# Minibinder design review: DinB-like domain-containing protein

The target is a DinB-like domain-containing protein from Bacillales.

Target sequence: MFLEDNNEIRKELFQTIEGLTDEQFNKKPANDKWSPKQIFEHLVRMETVIATNIARELKNPDSPKARKKPIGLSTNRLIKVEAPGYTVPTEEYKTKMEMLKDLHESRLFLLDVYESSTKTVFKEKSFKHPIFGQVPLIQWFPFVGLHEKRHLKQLKKTIEML

Starting binder: QPLSPLERRYIYLKSMVDFREEAEKVFNGEDDEDENNYQYYDEDDDDEDGGYSEEAKQEYREQREYYQRELEKLKRQYEREHGKPINVQ

Predicted starting complex, target first:
Amino acid sequence: MFLEDNNEIRKELFQTIEGLTDEQFNKKPANDKWSPKQIFEHLVRMETVIATNIARELKNPDSPKARKKPIGLSTNRLIKVEAPGYTVPTEEYKTKMEMLKDLHESRLFLLDVYESSTKTVFKEKSFKHPIFGQVPLIQWFPFVGLHEKRHLKQLKKTIEML
Amino acid sequence: QPLSPLERRYIYLKSMVDFREEAEKVFNGEDDEDENNYQYYDEDDDDEDGGYSEEAKQEYREQREYYQRELEKLKRQYEREHGKPINVQ
């Protein structure tokens, strides 16, 4: 179920940039705003970090159990915390096709992690989100899609400003 | 102009308070201002009846109260050091 929903959001992201040239894809709408390429690069880095953290906690026998969190709020404008430094995009030029390849690879990694264990194990372990607190591993999978949905709104606004 | 450490902490504390206020609405079924009815996160909890535990609700309430107290302390500190109320977004 989470995979279908996550893939649908991913399709909307692709459709939203379909009409951009690669030059527009790399153009920042203002000096302090991300380009569409940088938004996509952030998505790749976030999905990769989430998958990495899940894999790490699967190997942690002391990983705490946590109660489910209201992750739907992640699409809300309430979160004003800056992106973690390790997910901040670079100034590197990349084509739409190069970024699509990177997004495919990060999704394959997330799916490999999902297939490496069971829902029971994913419910019994957790790691911390800076706003939500300890989030059970099972919730991090749909969280990837919710995070992408939040950035879809940003992407549409960015394109309007180009 | 970059934010000072105190201003960054203010934004952090305010975000933590505001978020927990909205989470309280979700816990109470009062989700009329946003799209908190996304079903993606509940469908992966297959045997849960969609409720949040009383422990999670209490934890969030206690955290909100803690962050609110820290926010008020920071506001007073800023006013003492700068002679005006803190005003950052």
């Amino acid at each position: 179920m989470f995979l279908e929903d996550n893939n649908e959001i991913r399709k909307e992201l692709f459709q939203t940039i379909e009409g951009l040239t690669d030059e527009q894809f790399n153009k920042k709408p203002a000096n302090d705003k991300w380009s569409p390429k940088q938004i996509f690069e952030h998505l790749v880095r976030m999905e990769t970090v989430i998958a990495t953290n899940i894999a790490r906690e699967l190997k942690n026998p002391d990983s705490p159990k946590a109660r489910k969190k209201p992750i739907g709020l992640s699409t809300n404008r309430l979160i004003k915390v800056e992106a973690p430094g390790y997910t901040v995009p670079t100034e590197e030029y990349k084509t739409k096709m190069e970024m699509l390849k990177d997004l495919h690879e990060s999704r394959l990694f997330l799916l490999d992690v999902y297939e490496s264990s069971t829902k029971t194990v994913f419910k019994e372990k957790s790691f911390k989100h800076p706003i939500f607190g300890q989030v059970p591993l099972i919730q991090w999978f749909p969280f990837v899609g919710l995070h992408e949905k939040r950035h879809l709104k940003q992407l549409k606004k960015t394109i309007e400003m180009l | 102009q970059p934010l000072s450490p105190l201003e960054r902490r203010y934004i952090y504390l305010k975000s933590m308070v505001d978020f927990r206020e909205e989470a309280e609405k979700v816990f109470n079924g009062e989700d009329d201002e946003d799209e908190n009815n996304y079903q993606y996160y509940d469908e992966d909890d297959d045997d849960e009846d969609g409720g949040y535990s009383e422990e999670a609700k209490q934890e969030y309430r206690e955290q909100r109260e803690y962050y609110q107290r820290e926010l008020e302390k920071l506001k007073r500190q800023y006013e003492r050091e700068h002679g005006k109320p803190i005003n950052v977004q």

All structures and binding effects described here are computed, not measured.

## Step 1: Arg20Tyr and Val26Ile

Mutating the starting binder with Arg20Tyr and Val26Ile is predicted to be very harmful. In the parent, meaning the best design so far, Arg20 in helix 1 hydrogen-bonds to the backbone of target Ile131, and Val26 rests against target Leu73. The variant has no reliable pose. Losing arginine's hydrogen bond is a plausible cause, though the mutations cannot be separated.

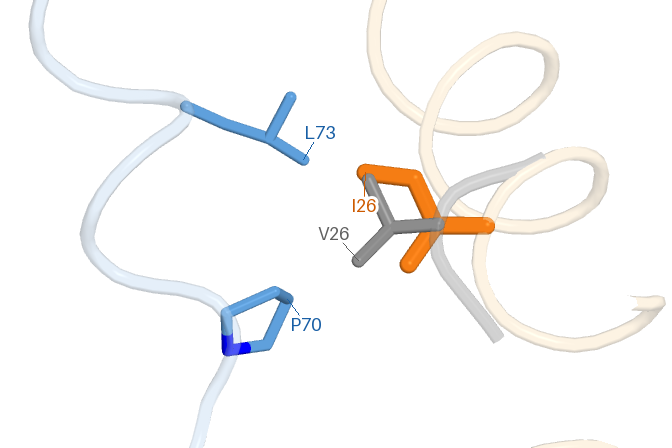
Val26Ile near target Pro70 and Leu73, with the old side chain gray, the new one orange and target residues blue. Each close-up shows one of several predicted models, with close polar atoms joined by dashes; the discussion ignores those that don't recur across predictions.

## Step 2: Tyr40Lys and Tyr52Glu

The loop mutations Tyr40Lys and Tyr52Glu are also predicted to be very harmful. The parent's Tyr52 lies along target Lys68, Lys69 and Pro70, while its Tyr40 only grazes the target. The new contacts are uncertain, but glutamate probably cannot replace a broad ring against proline and the lysines' hydrocarbon stems.

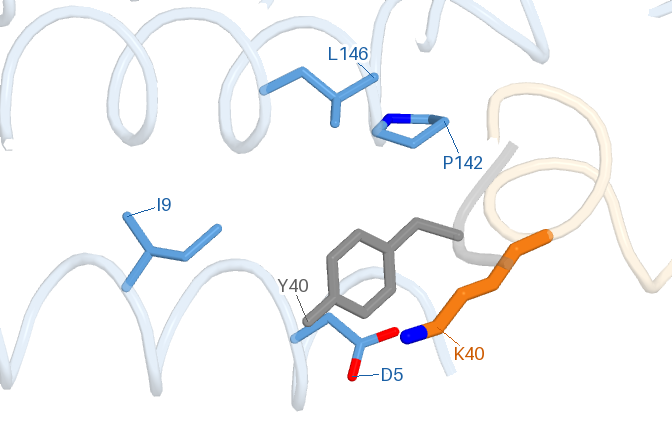
Tyr40Lys, overlaid on the parent's pose, near target Asp5, Pro142 and Leu146.

## Step 3: Glu22Trp, Asn36Ile and Asp44Tyr

Together, Glu22Trp, Asn36Ile and Asp44Tyr are predicted to be harmful. Binder Glu22 skims target Leu73, Asn36 makes no lasting contact, and Asp44 in helix 2 brushes target Lys119 and Lys123. With no dependable pose for the variant, these light contacts leave the loss unexplained.

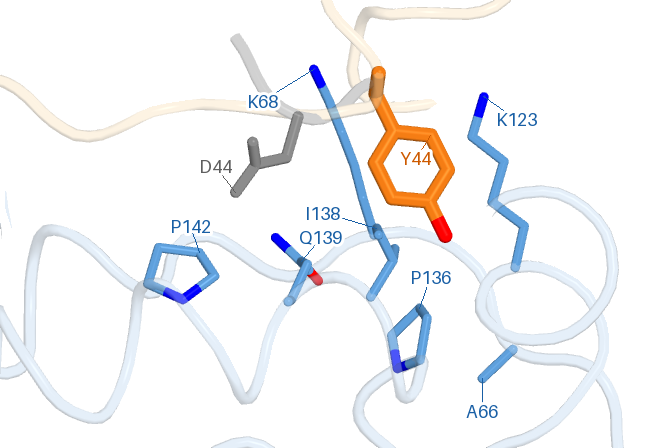
Asp44Tyr, overlaid on the parent's pose, near target Lys68, Lys123 and Ile138.

## Step 4: Tyr40His and Glu43Leu

Tyr40His with Glu43Leu is predicted to be harmless but no better, so the parent stays. Binder position 40 remains peripheral. Where Glu43 grazes target Met1, the binder's new leucine nestles against target Phe2, Ile138, Gln139 and Pro142. The pose shifts, bringing binder Tyr41 against target Pro142 and Leu146 and binder Asp45 into a salt bridge with target Lys119. Added contacts need not improve a design.

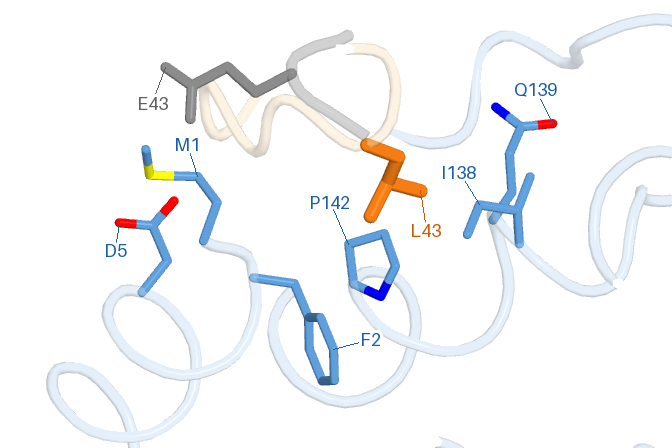
Glu43Leu among target Phe2, Ile138, Gln139 and Pro142.

## Step 5: Asp18Thr and Glu43Val

The predicted effect of Asp18Thr and Glu43Val is harmful. Binder Asp18 has no regular partner, and Glu43 hardly reaches target Met1. The variant cannot be placed reliably, and the old contacts offer no explanation.

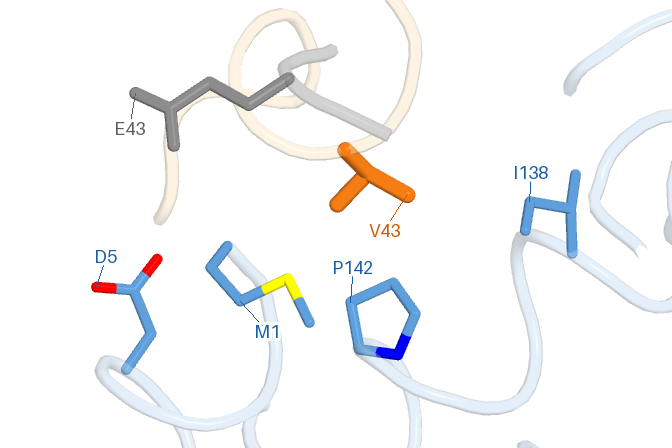
Glu43Val near target Met1, Asp5, Ile138 and Pro142.

## Step 6: Ala23Trp, Tyr38Val and Asp44Ile

Combining Ala23Trp, Tyr38Val and Asp44Ile is predicted to be harmful. In the parent, Ala23 sits just within reach of target Pro70 and Leu73, Tyr38 leans on target Leu146 and Lys149, and Asp44 is peripheral. Tryptophan might crowd the face of helix 1, but without a trustworthy pose no single mutation can be blamed.

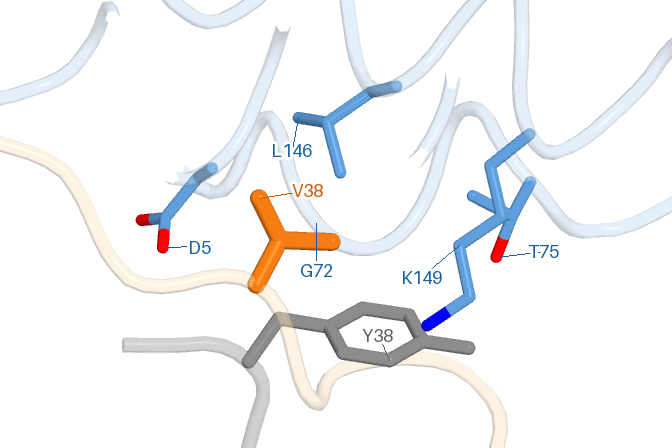
Tyr38Val near target Leu146 and Lys149.

## Step 7: Phe19Tyr and Glu43Asp

Phe19Tyr and Glu43Asp are predicted to be harmful as a pair. Binder Phe19 meets target Leu73, Ile131 and Phe132, whereas Glu43 is marginal. The new pose is uncertain. One possibility is that tyrosine's hydroxyl, at the tip of an already large ring, finds neither room nor a partner in this hydrophobic patch.

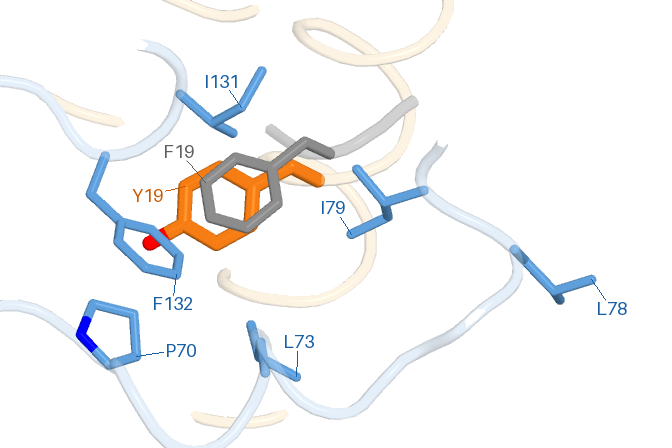
Phe19Tyr among target Leu73, Ile79, Ile131 and Phe132.

## Step 8: Arg20Gly and Tyr41Phe

For Arg20Gly with Tyr41Phe, the predicted effect is very harmful, and no clear pose emerges. Binder Tyr41 only brushes target Gln139 and Pro142, making position 20 the likelier cause. Glycine has no side chain to bond to the backbone of target Ile131, and it may also loosen helix 1.

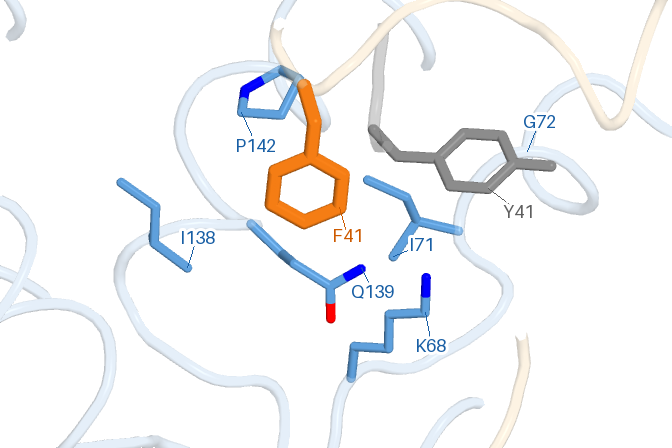
Tyr41Phe, overlaid on the parent's pose, near target Gln139 and Pro142.

## Step 9: Phe19Thr and Tyr38Leu

Phe19Thr and Tyr38Leu are predicted to be helpful, and this variant becomes the parent. Binder Thr19 keeps the contacts with target Ile131 and Phe132 and trades target Leu73 for Ile79. Binder Leu38 gives up tyrosine's contacts with target Leu146 and Lys149. Elsewhere, binder Tyr12 now meets target Ile131, and the backbone of binder Gln89 hydrogen-bonds to target Lys80. A smaller residue at 19 may let helix 1 settle better, although neither mutation is tested alone.

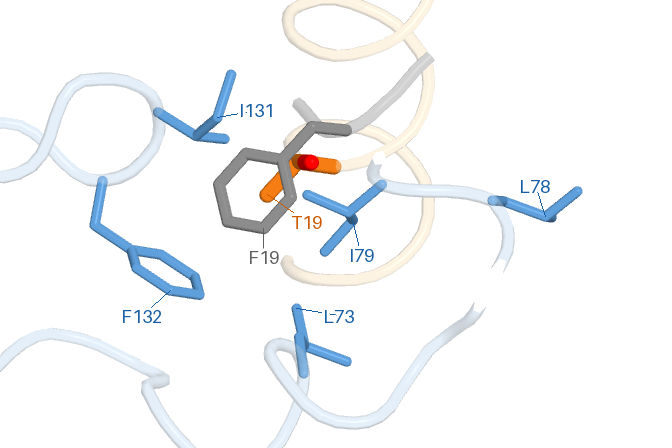
Phe19Thr among target Leu73, Ile79, Ile131 and Phe132.

## Step 10: Ser15Ile, Asp42Asn and Glu48Asp

Ser15Ile, Asp42Asn and Glu48Asp are predicted to be harmless, but bring no gain and are not kept. Binder position 15 exchanges a hydrogen bond to the backbone of target Lys80 for packing against target Ile131. The contacts of binder Tyr12 and Gln89 disappear, and both loop positions stay unengaged. The gain and losses may cancel.

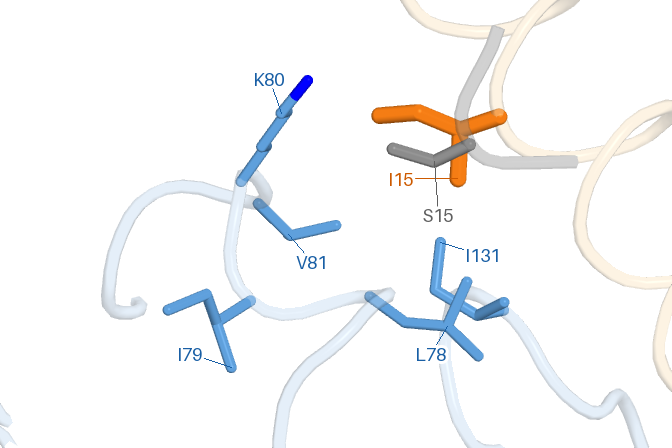
Ser15Ile near target Lys80 and Ile131.

## Step 11: Asp18Pro and Tyr52His

Introducing Asp18Pro and Tyr52His is predicted to be very harmful and leaves the pose unresolved. Binder Asp18 merely skims target Leu78, but proline there could distort helix 1. Histidine, smaller and more polar than binder Tyr52, may cover target Lys68, Lys69 and Pro70 less well. Either could account for the loss.

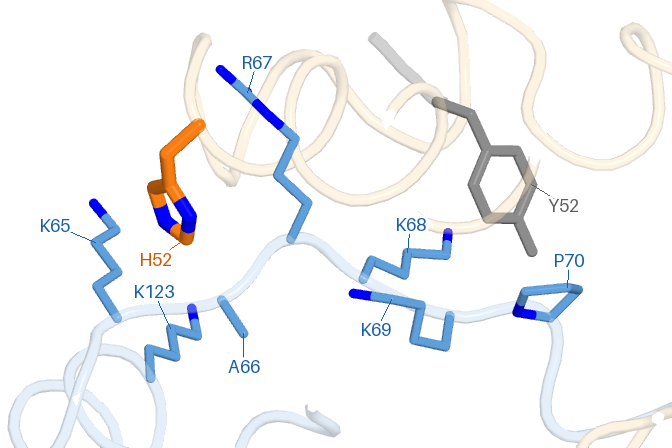
Tyr52His, overlaid on the parent's pose, beside target Lys68, Lys69 and Pro70.

## Step 12: Tyr12Leu and Tyr60Ala

Tyr12Leu plus Tyr60Ala is predicted to be very harmful. The parent's Tyr12 contacts target Ile131. Its Tyr60, in helix 3, lies against target Lys69 and Pro70 and hydrogen-bonds to the backbone of target Phe132. Alanine has neither the ring nor the hydroxyl, a likely cause, but the new pose is unreliable and Leu12 may contribute.

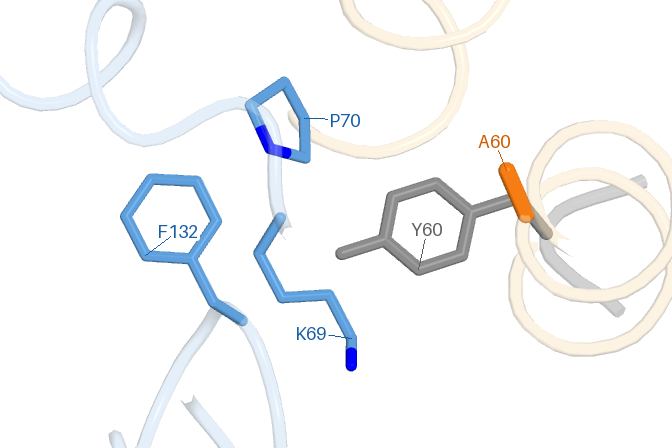
Tyr60Ala near target Lys69, Pro70 and Phe132.

## Step 13: Arg20Lys and Glu48Arg

The mutations Arg20Lys and Glu48Arg are predicted to be very harmful, with no convincing pose. Binder Glu48 has no stable contact to lose, although reversing its charge could matter. Lysine keeps the charge at 20, which suggests that bonding to the backbone of target Ile131 needs arginine's reach and geometry.

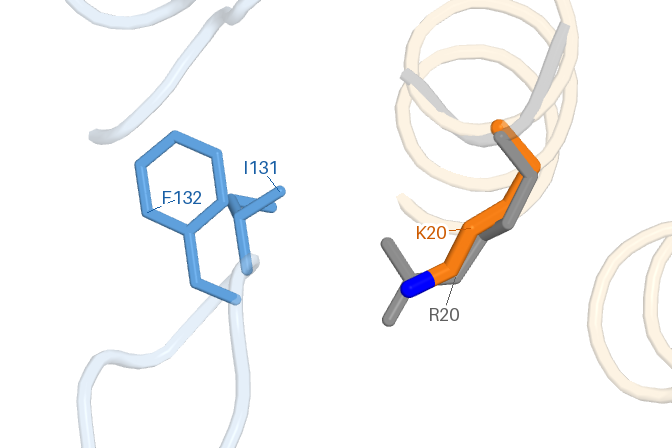
Arg20Lys beside target Ile131 and Phe132.

## Step 14: Arg20Met and Gln39Met

With Arg20Met and Gln39Met, the predicted effect is again very harmful. Binder Gln39 is unengaged in the parent, and the variant's contacts cannot be assigned. Methionine is long but cannot donate a side-chain hydrogen bond to target Ile131, so length alone seems insufficient at 20.

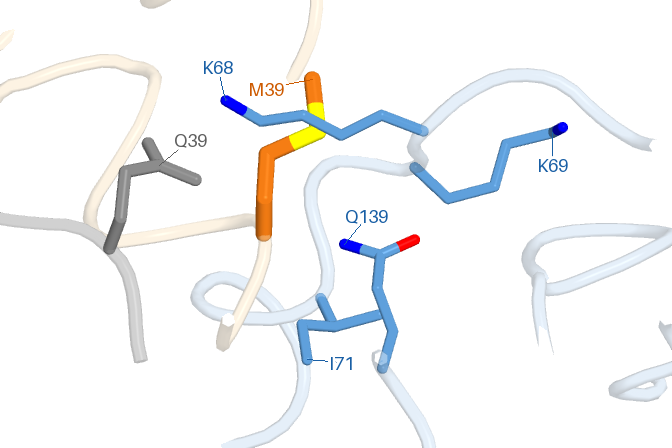
Gln39Met, overlaid on the parent's pose, near target Lys68, Lys69, Ile71 and Gln139.

## Step 15: Asp18Leu and Glu22Leu

Asp18Leu and Glu22Leu are predicted to be very helpful, and both are carried forward. In the outgoing parent, Asp18 grazes target Leu78 and Glu22 rests on target Leu73. Now binder Leu18 packs against target Leu78 and Ile79, and Leu22 against target Leu73 and Ile79, while binder Gln89 loses its bond to target Lys80.

About a helical turn apart, the leucines plausibly form a continuous nonpolar strip, which would suit this patch better than carboxylates that are costly to remove from water. The credit belongs to the pair.

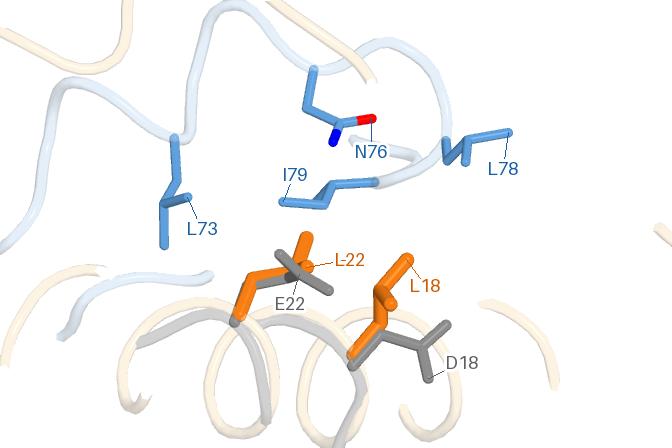
Asp18Leu and Glu22Leu near target Leu73, Asn76, Leu78 and Ile79.

## Step 16: Asn37Val and Glu55Gly

Asn37Val and Glu55Gly are predicted to be neutral, leaving the parent in place. Binder position 37 swaps its hydrogen bond and packing with target Thr75 for contact with target Gly72. Position 55 largely releases target Arg67, and binder Val26 leaves target Pro70. A new salt bridge from binder Asp45 to target Lys123 may offset these losses.

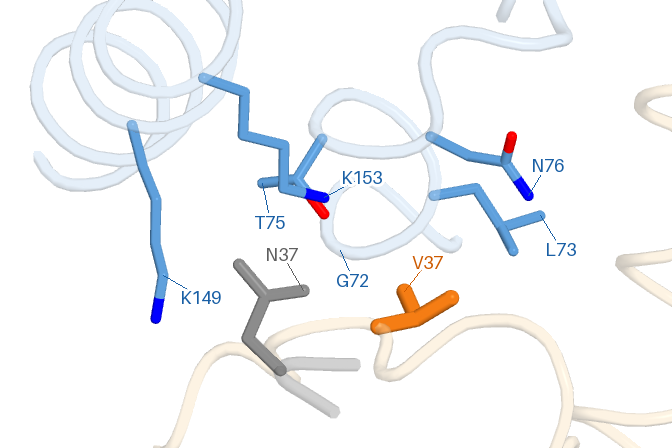
Asn37Val near target Gly72 and Thr75.

## Step 17: Arg20Ile and Leu38Ser

Pairing Arg20Ile with Leu38Ser is predicted to be very harmful. Binder Ile20 loses the bond to target Ile131, while position 38 is unengaged before and after. The pose shifts, separating binder Val26 from target Pro70 and Leu73, and binder Tyr41 from target Pro142. That tyrosine instead bonds to the backbone of target Lys69, and binder Asp42 and Glu59 form salt bridges with target Lys119 and Arg67, respectively. These gains apparently cannot replace the arginine anchor.

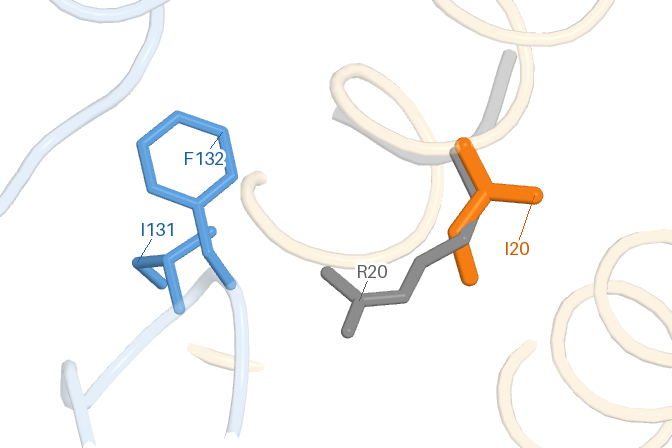
Arg20Ile beside target Ile131 and Phe132.

## Step 18: Asn37Gly, Leu38Tyr and Ala56Val

Asn37Gly, Leu38Tyr and Ala56Val are predicted to be helpful and are all kept. Binder Gly37 drops the contacts with target Thr75, while the restored Tyr38, unlike leucine, engages target Ile9 and Lys149. Binder Val56 retains alanine's contact with target Arg67 and adds target Lys69. Binder Arg8 gains a salt bridge to target Glu82, as binder Val26 and Tyr41 leave target Pro70 and Pro142, respectively. The larger side chains may fill the interface better, perhaps aided by glycine's flexibility, but their shares are unknown.

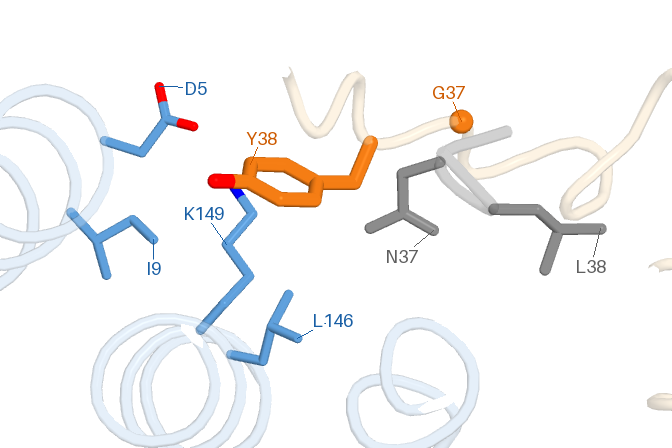
Leu38Tyr and Asn37Gly, with the old binder overlaid on the new pose, near target Ile9, Leu146 and Lys149.

## The resulting design

The best design comes from step 18 and is predicted to bind far better than the start, with a confidently modelled interface. It carries Asp18Leu, Phe19Thr, Glu22Leu, Asn37Gly and Ala56Val.

Final binder: QPLSPLERRYIYLKSMVLTRELAEKVFNGEDDEDENGYQYYDEDDDDEDGGYSEEVKQEYREQREYYQRELEKLKRQYEREHGKPINVQ

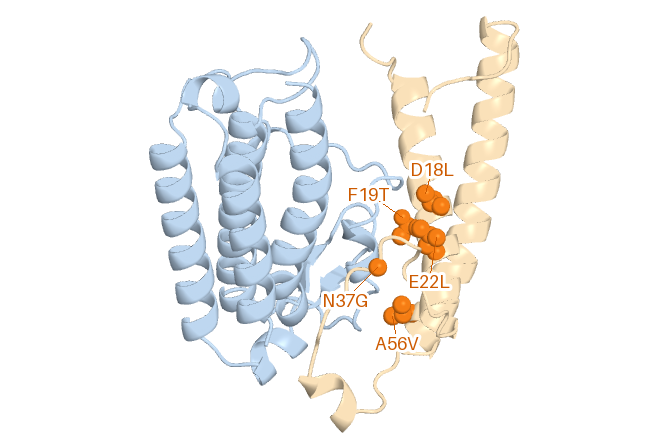
The final complex, with the target pale blue, the binder pale orange and side chains that differ from the start as orange spheres.

## What this target wants from a binder

The predictions favor a largely nonpolar face on helix 1 against target Leu73, Leu78, Ile79, Ile131 and Phe132, with leucines at binder positions 18 and 22 and a compact threonine at 19. They most consistently favor binder Arg20, bonded to the backbone of target Ile131. Variants with tyrosine, glycine, lysine, methionine or isoleucine there all fare far worse, though each carries a second mutation.

Along target Arg67 to Pro70, the favored binder residues are the aromatic Tyr52 and Tyr60 and the small hydrophobic Val56. Binder Tyr38 adds packing near target Lys149 but appears dispensable. All these preferences rest on combined mutations.

The predictions argue against replacing binder Arg20, Tyr52 or Tyr60 and, more tentatively, against proline at 18, tyrosine at 19 or tryptophan at 23. Variants that add contacts around binder positions 40 to 45 show no net predicted benefit.